Reshaping a minibinder against the Nudix hydrolase YvcI

A leucine on one of the target's helices lay at the heart of this site, with isoleucines nearby and charged residues around the rim. The target was the Nudix hydrolase YvcI from Bacteroidota, possibly one domain of it, and the binder had 77 residues. Every structure and outcome below was predicted from modeled complexes, and none was measured.

Target: MNKEENKKVATLCVLKNKNRFLLLKRYNEPNKDKYVPVGGKLKYYESPKDGVIRETLEETGIIVKEPKFCGILTESSPTNYNWISYIFSNEIEYINPPISDEGKLEWIEYDKIKKIPTPLTDHHIYQFILQKKKFIINAEYDEDLNLLEMFEEISNSKIK

Starting binder: MELTPSQKRAIRRLEELKEEIKEGKISDPKDIMKKLAEIYPLAGDNEELRKEIETLFAYFRNIRRIENGLPPKLIIN

Predicted structure:
């Protein structure tokens, strides 16, 4: 098993229309079979904004010209699961969900998100995005990847 | 209107991709679409360059849709 000394960096784009998000039910780890925003690893030469535009286009065929920066999620664990994610959102027109090699894209209404498999961190992130609050969230996990704590730096508050 | 350094890189990488396609060095629509997606953010606010990349991306997406038994789509905005 590889033990990385540094965190991996990702970009995520929360695509939304009216009262729903376009989410990806992942085929593969991490978060296999869970609904997540589209996104992926940042390349060496990319800014987070450029990376999120590229990943969204690559995974969905959807063009996001000016994604809105929402915040940063840092995930820490004693395992190889260690991430920094730059999170953006973008309002889009309704489209039939495109086909993706990475998973199944589905429109999920806001009030149904708690009824589907979703990473625990994402519930809080969606609340911040809908309230238009910027965030810097630190999430800590144990060795079995149980979520132990979430702390928000801007408000200096514990949110889990 | 003067091109930014990123837009100049986009033009170069797009020309290189076109040459690779002509020479048969890359032919898989999925791989071509990935390269186009990498170039696209570099276009910034240059509308002509954006439209060129979008048109090429849609072209290869339709090829891939046909290969997967789906009907092609017209240009997507």
């Amino acid at each position: 098993m590889n033990k990385e000394e540094n965190k991996k960096v990702a970009t995520l784009c929360v695509l939304k229309n009216k009262n729903r998000f376009l989410l990806l039910k992942r085929y593969n780890e991490p978060n296999k079979d869970k609904y997540v925003p589209v996104g992926g690893k940042l390349k060496y030469y990319e800014s987070p904004k450029d990376g999120v535009i590229r990943e969204t286009l690559e995974e969905t065929g959807i063009i996001v010209k000016e994604p809105k920066f929402c915040g940063i999620l840092t995930e820490s664990s004693p395992t190889n699961y260690n991430w920094i994610s730059y999170i953006f959102s973008n309002e889009i027109e309704y489209i039939n969900p495109p086909i993706s090699d990475e998973g199944k894209l589905e429109w999920i209404e806001y009030d149904k998100i708690k009824k589907i498999p979703t990473p625990l961190t994402d519930h809080h992130i969606y609340q911040f995005i809908l309230q238009k609050k910027k965030f810097i969230i630190n999430a800590e996990y144990d060795e079995d990847l149980n979520l132990l704590e979430m702390f928000e730096e801007i408000s200096n508050s514990k949110i889990k | 209107m003067e091109l930014t350094p990123s837009q100049k890189r986009a033009i170069r990488r797009l020309e290189e991709l076109k040459e690779e396609i002509k020479e048969g060095k890359i032919s898989d629509p999925k791989d071509i679409m990935k390269k186009l997606a990498e170039i696209y953010p570099l276009a910034g606010d240059n509308e002509e360059l954006r439209k060129e990349i979008e048109t090429l991306f849609a072209y290869f997406r339709n090829i891939r849709r046909i290969e997967n038994g789906l009907p092609p789509k017209l240009i997507i905005n």

Initially, the binder's second helix laid A37, Y40 and P41 across the target helix bearing I53, L57 and E58. Its third helix reached target G61 and I63, and its tail met target I99. Binder K30 and R64 formed salt bridges with target D101. Each variant was made from, and compared with, the best design so far, called the parent sequence. Substitutions always refer to the binder.

The N68K+L70W variant was predicted to bind more strongly than the parent sequence, and replaced it. Position 68, on the third helix, had no steady contact before or after. In the tail, tryptophan rested on target I99 as leucine had, perhaps covering it better. Binder R61 also moved its hydrogen bonding from the backbone of target G61 to that of T60 and I99.

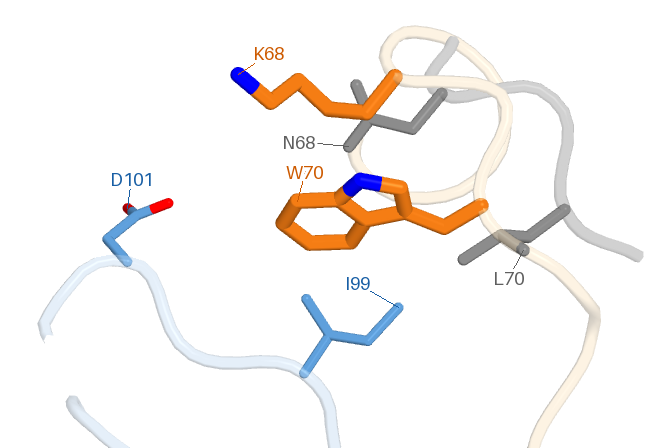
L70W and N68K near target I99 and D101, with old side chains gray, new ones orange and target residues blue. Here and below, any dashes link polar atoms that lie close in one sampled model; the text follows the consensus of the predictions, so the two can differ.

Predicted binding after Y40F+E54R+R61M+R64K was far weaker, and no reliable complex emerged. Binder Y40 had covered target I53, L57 and I63, while E54 lay against target I63. Methionine could not reproduce the side-chain hydrogen bonds of R61, but the blame could not be assigned to any one substitution.

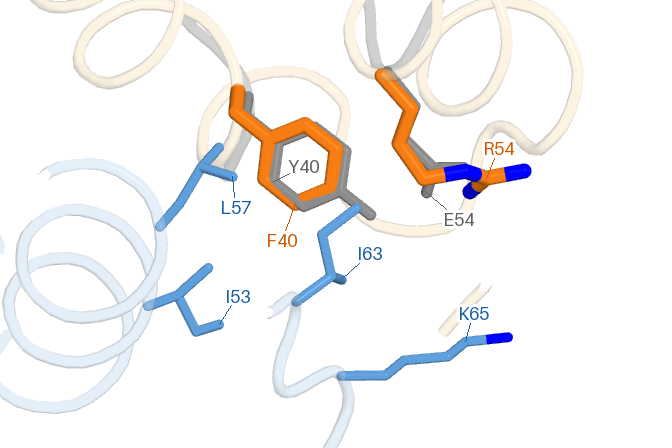
Y40F and E54R with target I53, L57, I63 and K65.

For E54L+R61F+I76T, the model expected binding to fall. Leucine at 54 added target L57 to the existing contact with I63, a sensible hydrophobic match. However, F61 only grazed target T60 and G61, and T76 in the tail only brushed target I63. The ring may have gained too little to repay the arginine's lost hydrogen bonds.

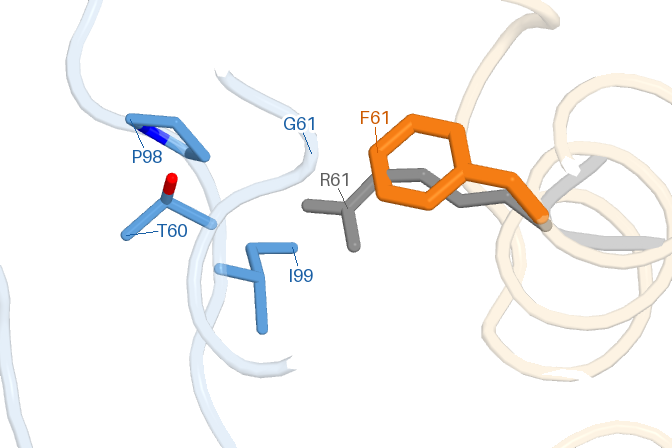
R61F with target T60, G61, P98 and I99.

Versus the parent sequence, K30R+E54D+R64Q was predicted to bind far worse, with no dependable placement on the target. It altered both residues paired with target D101. Aspartate at 54 also brought a charge closer to the binder's backbone, plausibly leaving less nonpolar chain for target I63.

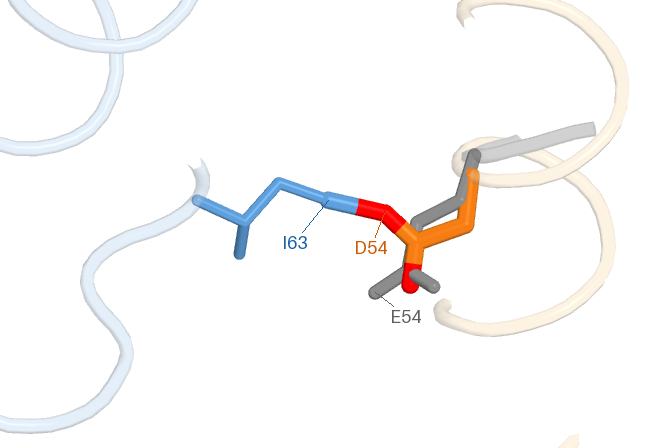
E54D beside target I63.

In terms of predicted binding, A37T+Y40D+P41V+R61G was a large step backward, and the complex could not be modeled with confidence. Binder positions 37, 40 and 41 had all lain on the target helix. Aspartate at 40 seemed especially ill suited, replacing a ring with a charge over hydrophobic side chains, while glycine removed the reach of R61.

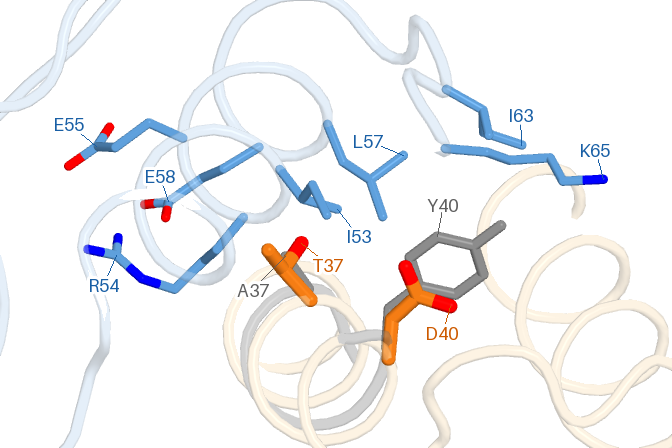
Y40D and A37T, laid onto the earlier design's pose, with target I53, R54, L57, E58 and I63.

In the E54L+R61F+K73Q variant, predicted recognition of the target was far better, and it became the parent sequence. Binder L54 again covered target L57 and I63, but F61 now settled against target T60 and G61. In the tail, where lysine had only skimmed target P98 and I99, Q73 lay on P98 and hydrogen-bonded to the T60 backbone. Binder R65 bonded to the backbone of target I99, and K34 paired with target E58, although K30 lost its salt bridge.

This variant differed from the earlier E54L+R61F+I76T only at 73 and 76. Glutamine probably made the phenylalanine worthwhile by taking over a backbone bond that R61 had supplied.

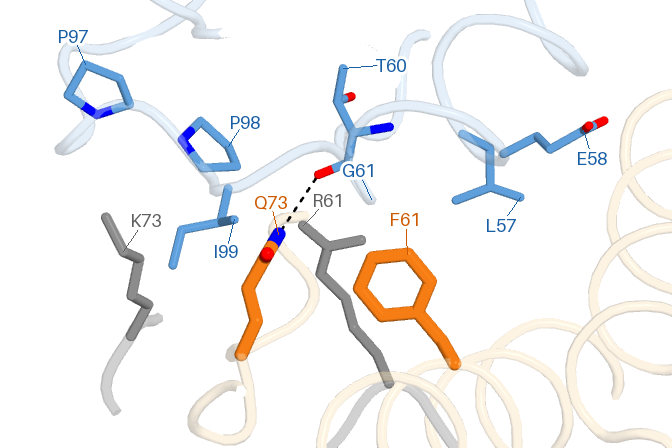
R61F and K73Q with target L57, T60, G61, P98 and I99.

The P41S+L42I+Q73M variant was expected to bind less strongly than the parent sequence. Serine kept the proline's contacts with target D50, I53 and R54, and position 42 stayed marginal. Methionine lay on target G61 and P98 but lost the bond to T60, suggesting that nonpolar contact was no substitute for the amide.

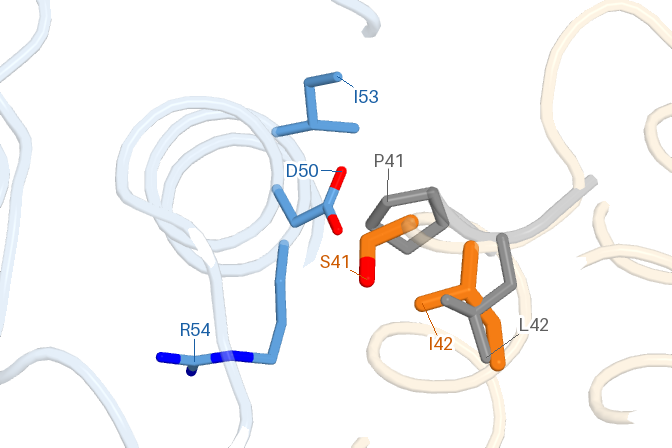
P41S and L42I with target D50, I53 and R54.

Predicted binding after R64H+W70L was much weaker. Histidine hardly reached target D101, ending that salt bridge, though binder K30 regained its own. Leucine still touched target I99, but binder R65 lost its bond to that residue's backbone. The smaller side chain may have held this loop less firmly.

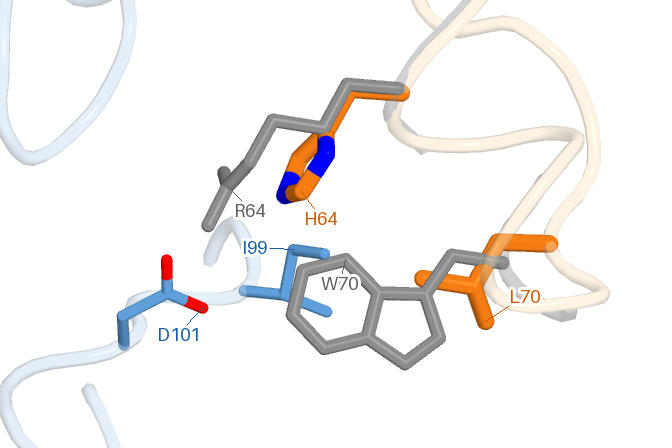
W70L and R64H with target I99 and D101, the old binder laid onto the new pose.

For A37E+Q73Y, the model expected binding to fall sharply and found no convincing arrangement. Binder A37 had sat against target E58, where a glutamate could both crowd and repel. Tyrosine also removed the amide that bonded to target T60. Either change might have been responsible.

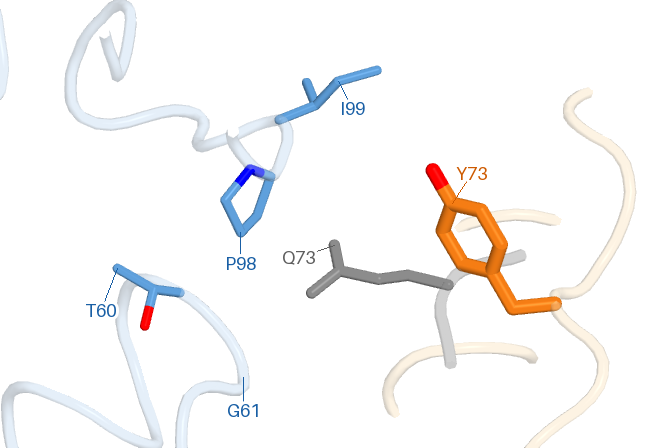
Q73Y, laid onto the earlier design's pose, with target T60, G61, P98 and I99.

Versus the parent sequence, R50A+R64H+W70L+I76V was predicted to bind worse, though by less than R64H+W70L alone. Alanine removed a positive charge from beside target K65. V76, where isoleucine had been peripheral, touched target I95 and made main-chain hydrogen bonds with target G61 and I63. Either could have softened the loss.

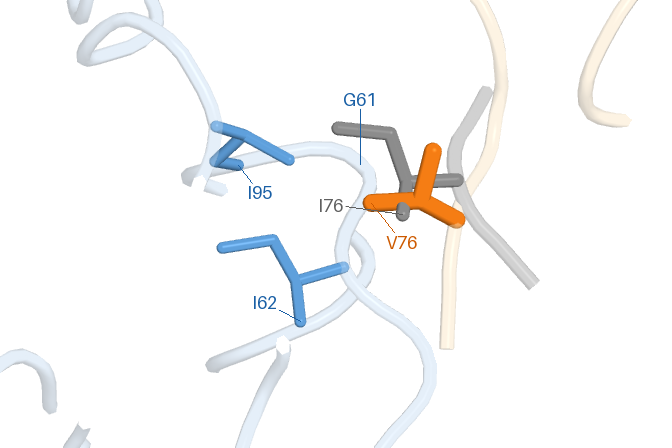
I76V with target G61, I62 and I95.

In terms of predicted binding, F61A+W70E+I75R was a major setback. Alanine no longer reached target T60 and G61, and arginine abandoned the tail's contact with target I63. Glutamate still touched target I99, but put an acid near D101. Binder R65 and Q73 lost their hydrogen bonds to the target backbone too, suggesting that the hydrophobic residues had held them in position.

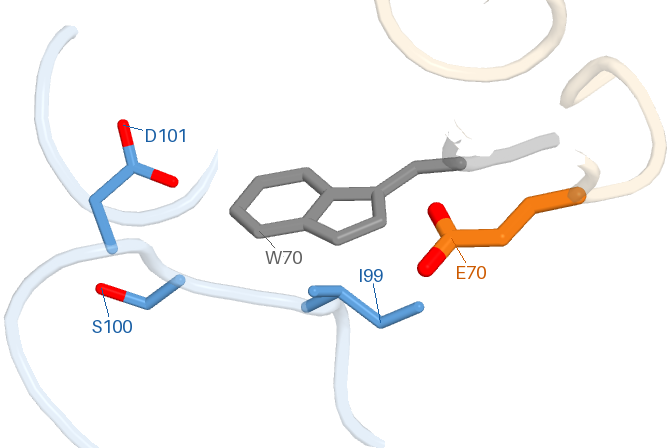
W70E with target I99, S100 and D101.

In the E38M+R50M+F57M+Q73L variant, predicted recognition was far poorer, and the binder shifted. Position 38 left target K43 and R54 for Y45, forfeiting a salt bridge, and position 57 moved from target L57 and E58 to R54. M50 stayed against target K65 without the charge conflict. L73, like methionine earlier, made contact but could not bond to target T60.

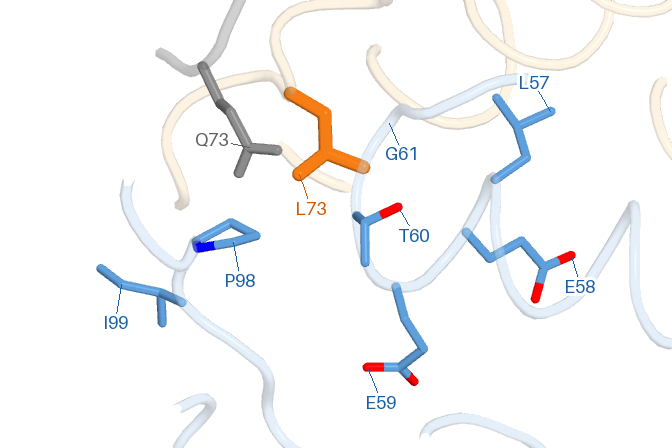
Q73L with target T60, G61, P98 and I99.

The A37S+P41E+L54F+I76P variant was predicted to bind much less strongly than the parent sequence, again from a shifted position. E41 paired with target R54 but sat near the acidic target E46 and D50, a likely cost. S37 and F54 both touched target L57, and P76 stayed peripheral, while binder Y40 lost target I53.

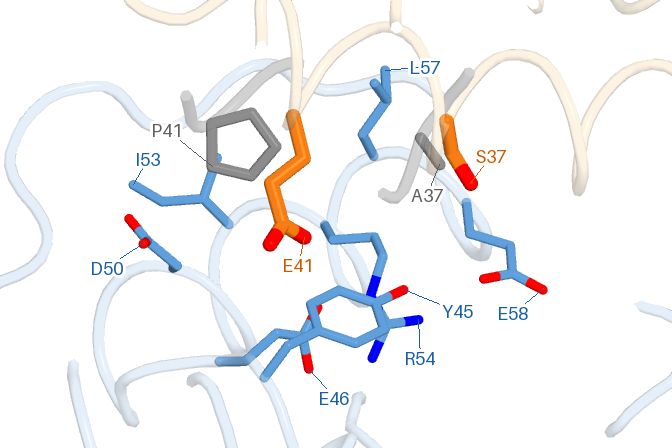
P41E and A37S with target E46, D50, I53, R54, L57 and E58.

Predicted binding after R64E+I76V was about the same, so the parent sequence stayed. Valine only brushed target I63, as isoleucine had. Glutamate turned the salt bridge with target D101 into a meeting of like charges, at little apparent cost. That bridge therefore seemed dispensable, making W70L the likelier culprit in the R64H+W70L losses.

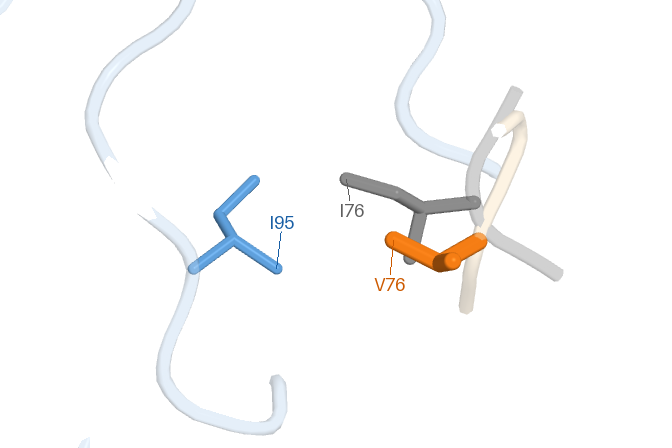
I76V near target I95.

For K34R+E38W+R64N+I76T, the model expected binding to rise, and this became the parent sequence. Arginine preserved the salt bridge to target E58. Tryptophan gave up the one to target K43 but still lay against K43 and R54, whose long side chains can suit an aromatic face. N64 let go of target D101 while binder K30 paired with it again, and T76 remained marginal. Binder R9, on the first helix, newly touched and hydrogen-bonded to target Y45. No substitution could be credited alone.

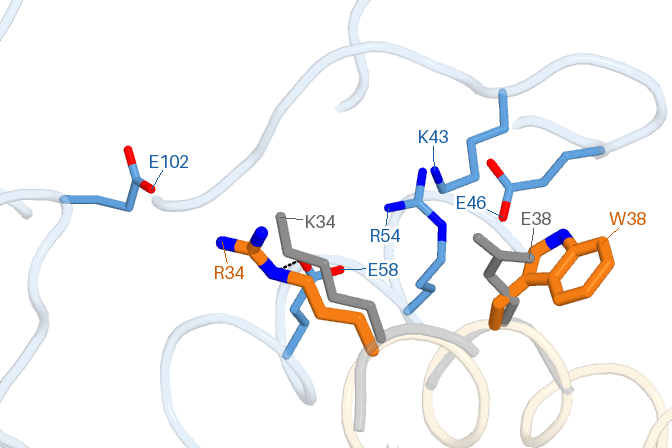
E38W and K34R with target K43, E46, R54, E58 and E102.

Versus the parent sequence, R9A+W38N+F57Y was predicted to bind far worse, and no trustworthy complex was obtained. The substitutions removed the side chain that reached target Y45, shrank the cover over target K43 and R54, and added a hydroxyl to the ring on target L57. Their separate effects remained unknown.

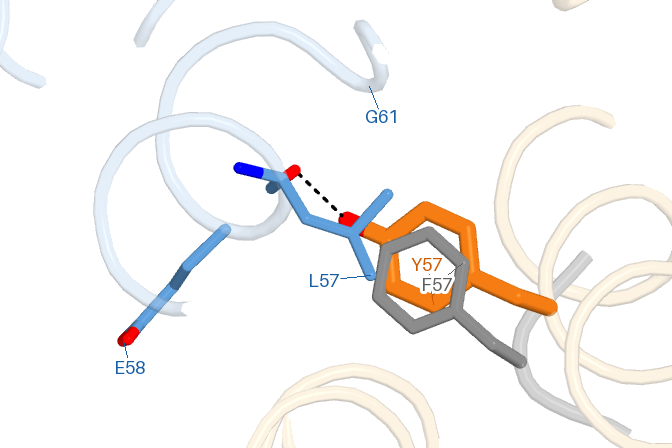
F57Y with target L57, E58 and G61.

The best design overall was thus the K34R+E38W+R64N+I76T variant, which also carried N68K+L70W and E54L+R61F+K73Q. It was predicted to bind far better than the start, with a confidently modeled interface.

Final binder: MELTPSQKRAIRRLEELKEEIKEGKISDPKDIMRKLAWIYPLAGDNEELRKEILTLFAYFFNINRIEKGWPPQLITN

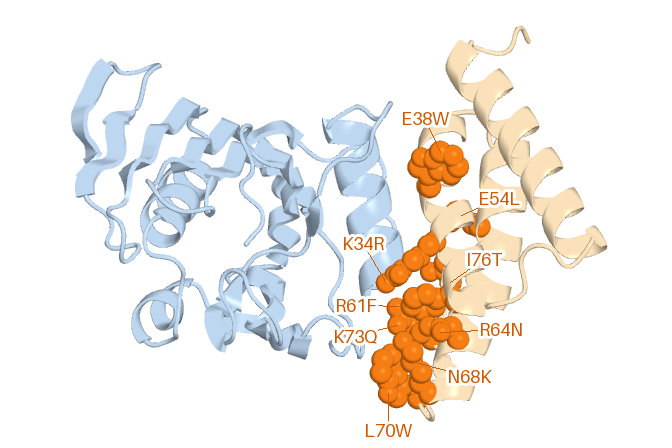
The whole final complex, with the target pale blue, the binder pale orange and side chains that differ from the start as orange spheres.

The predictions favored hydrophobic cover for target I53, L57 and I63, supplied by binder Y40, L54, F57 and I75, with compact A37 and P41 against the target helix. Along the target's loops, they favored phenylalanine at binder 61 together with glutamine at 73, bonded to the T60 backbone, and tryptophan at 70 with R65 on target I99. At the rim, the best design set binder W38 on target K43 and R54, R9 on Y45, R34 against E58, and K30 and K68 against D101. Binder position 64 seemed forgiving.

The predictions disfavored variants with acids at binder 37, 40 or 41, a smaller residue at 70, alanine or glycine at 61, or a hydrophobic replacement for Q73. Since these changes always came in combinations, each preference remained an inference.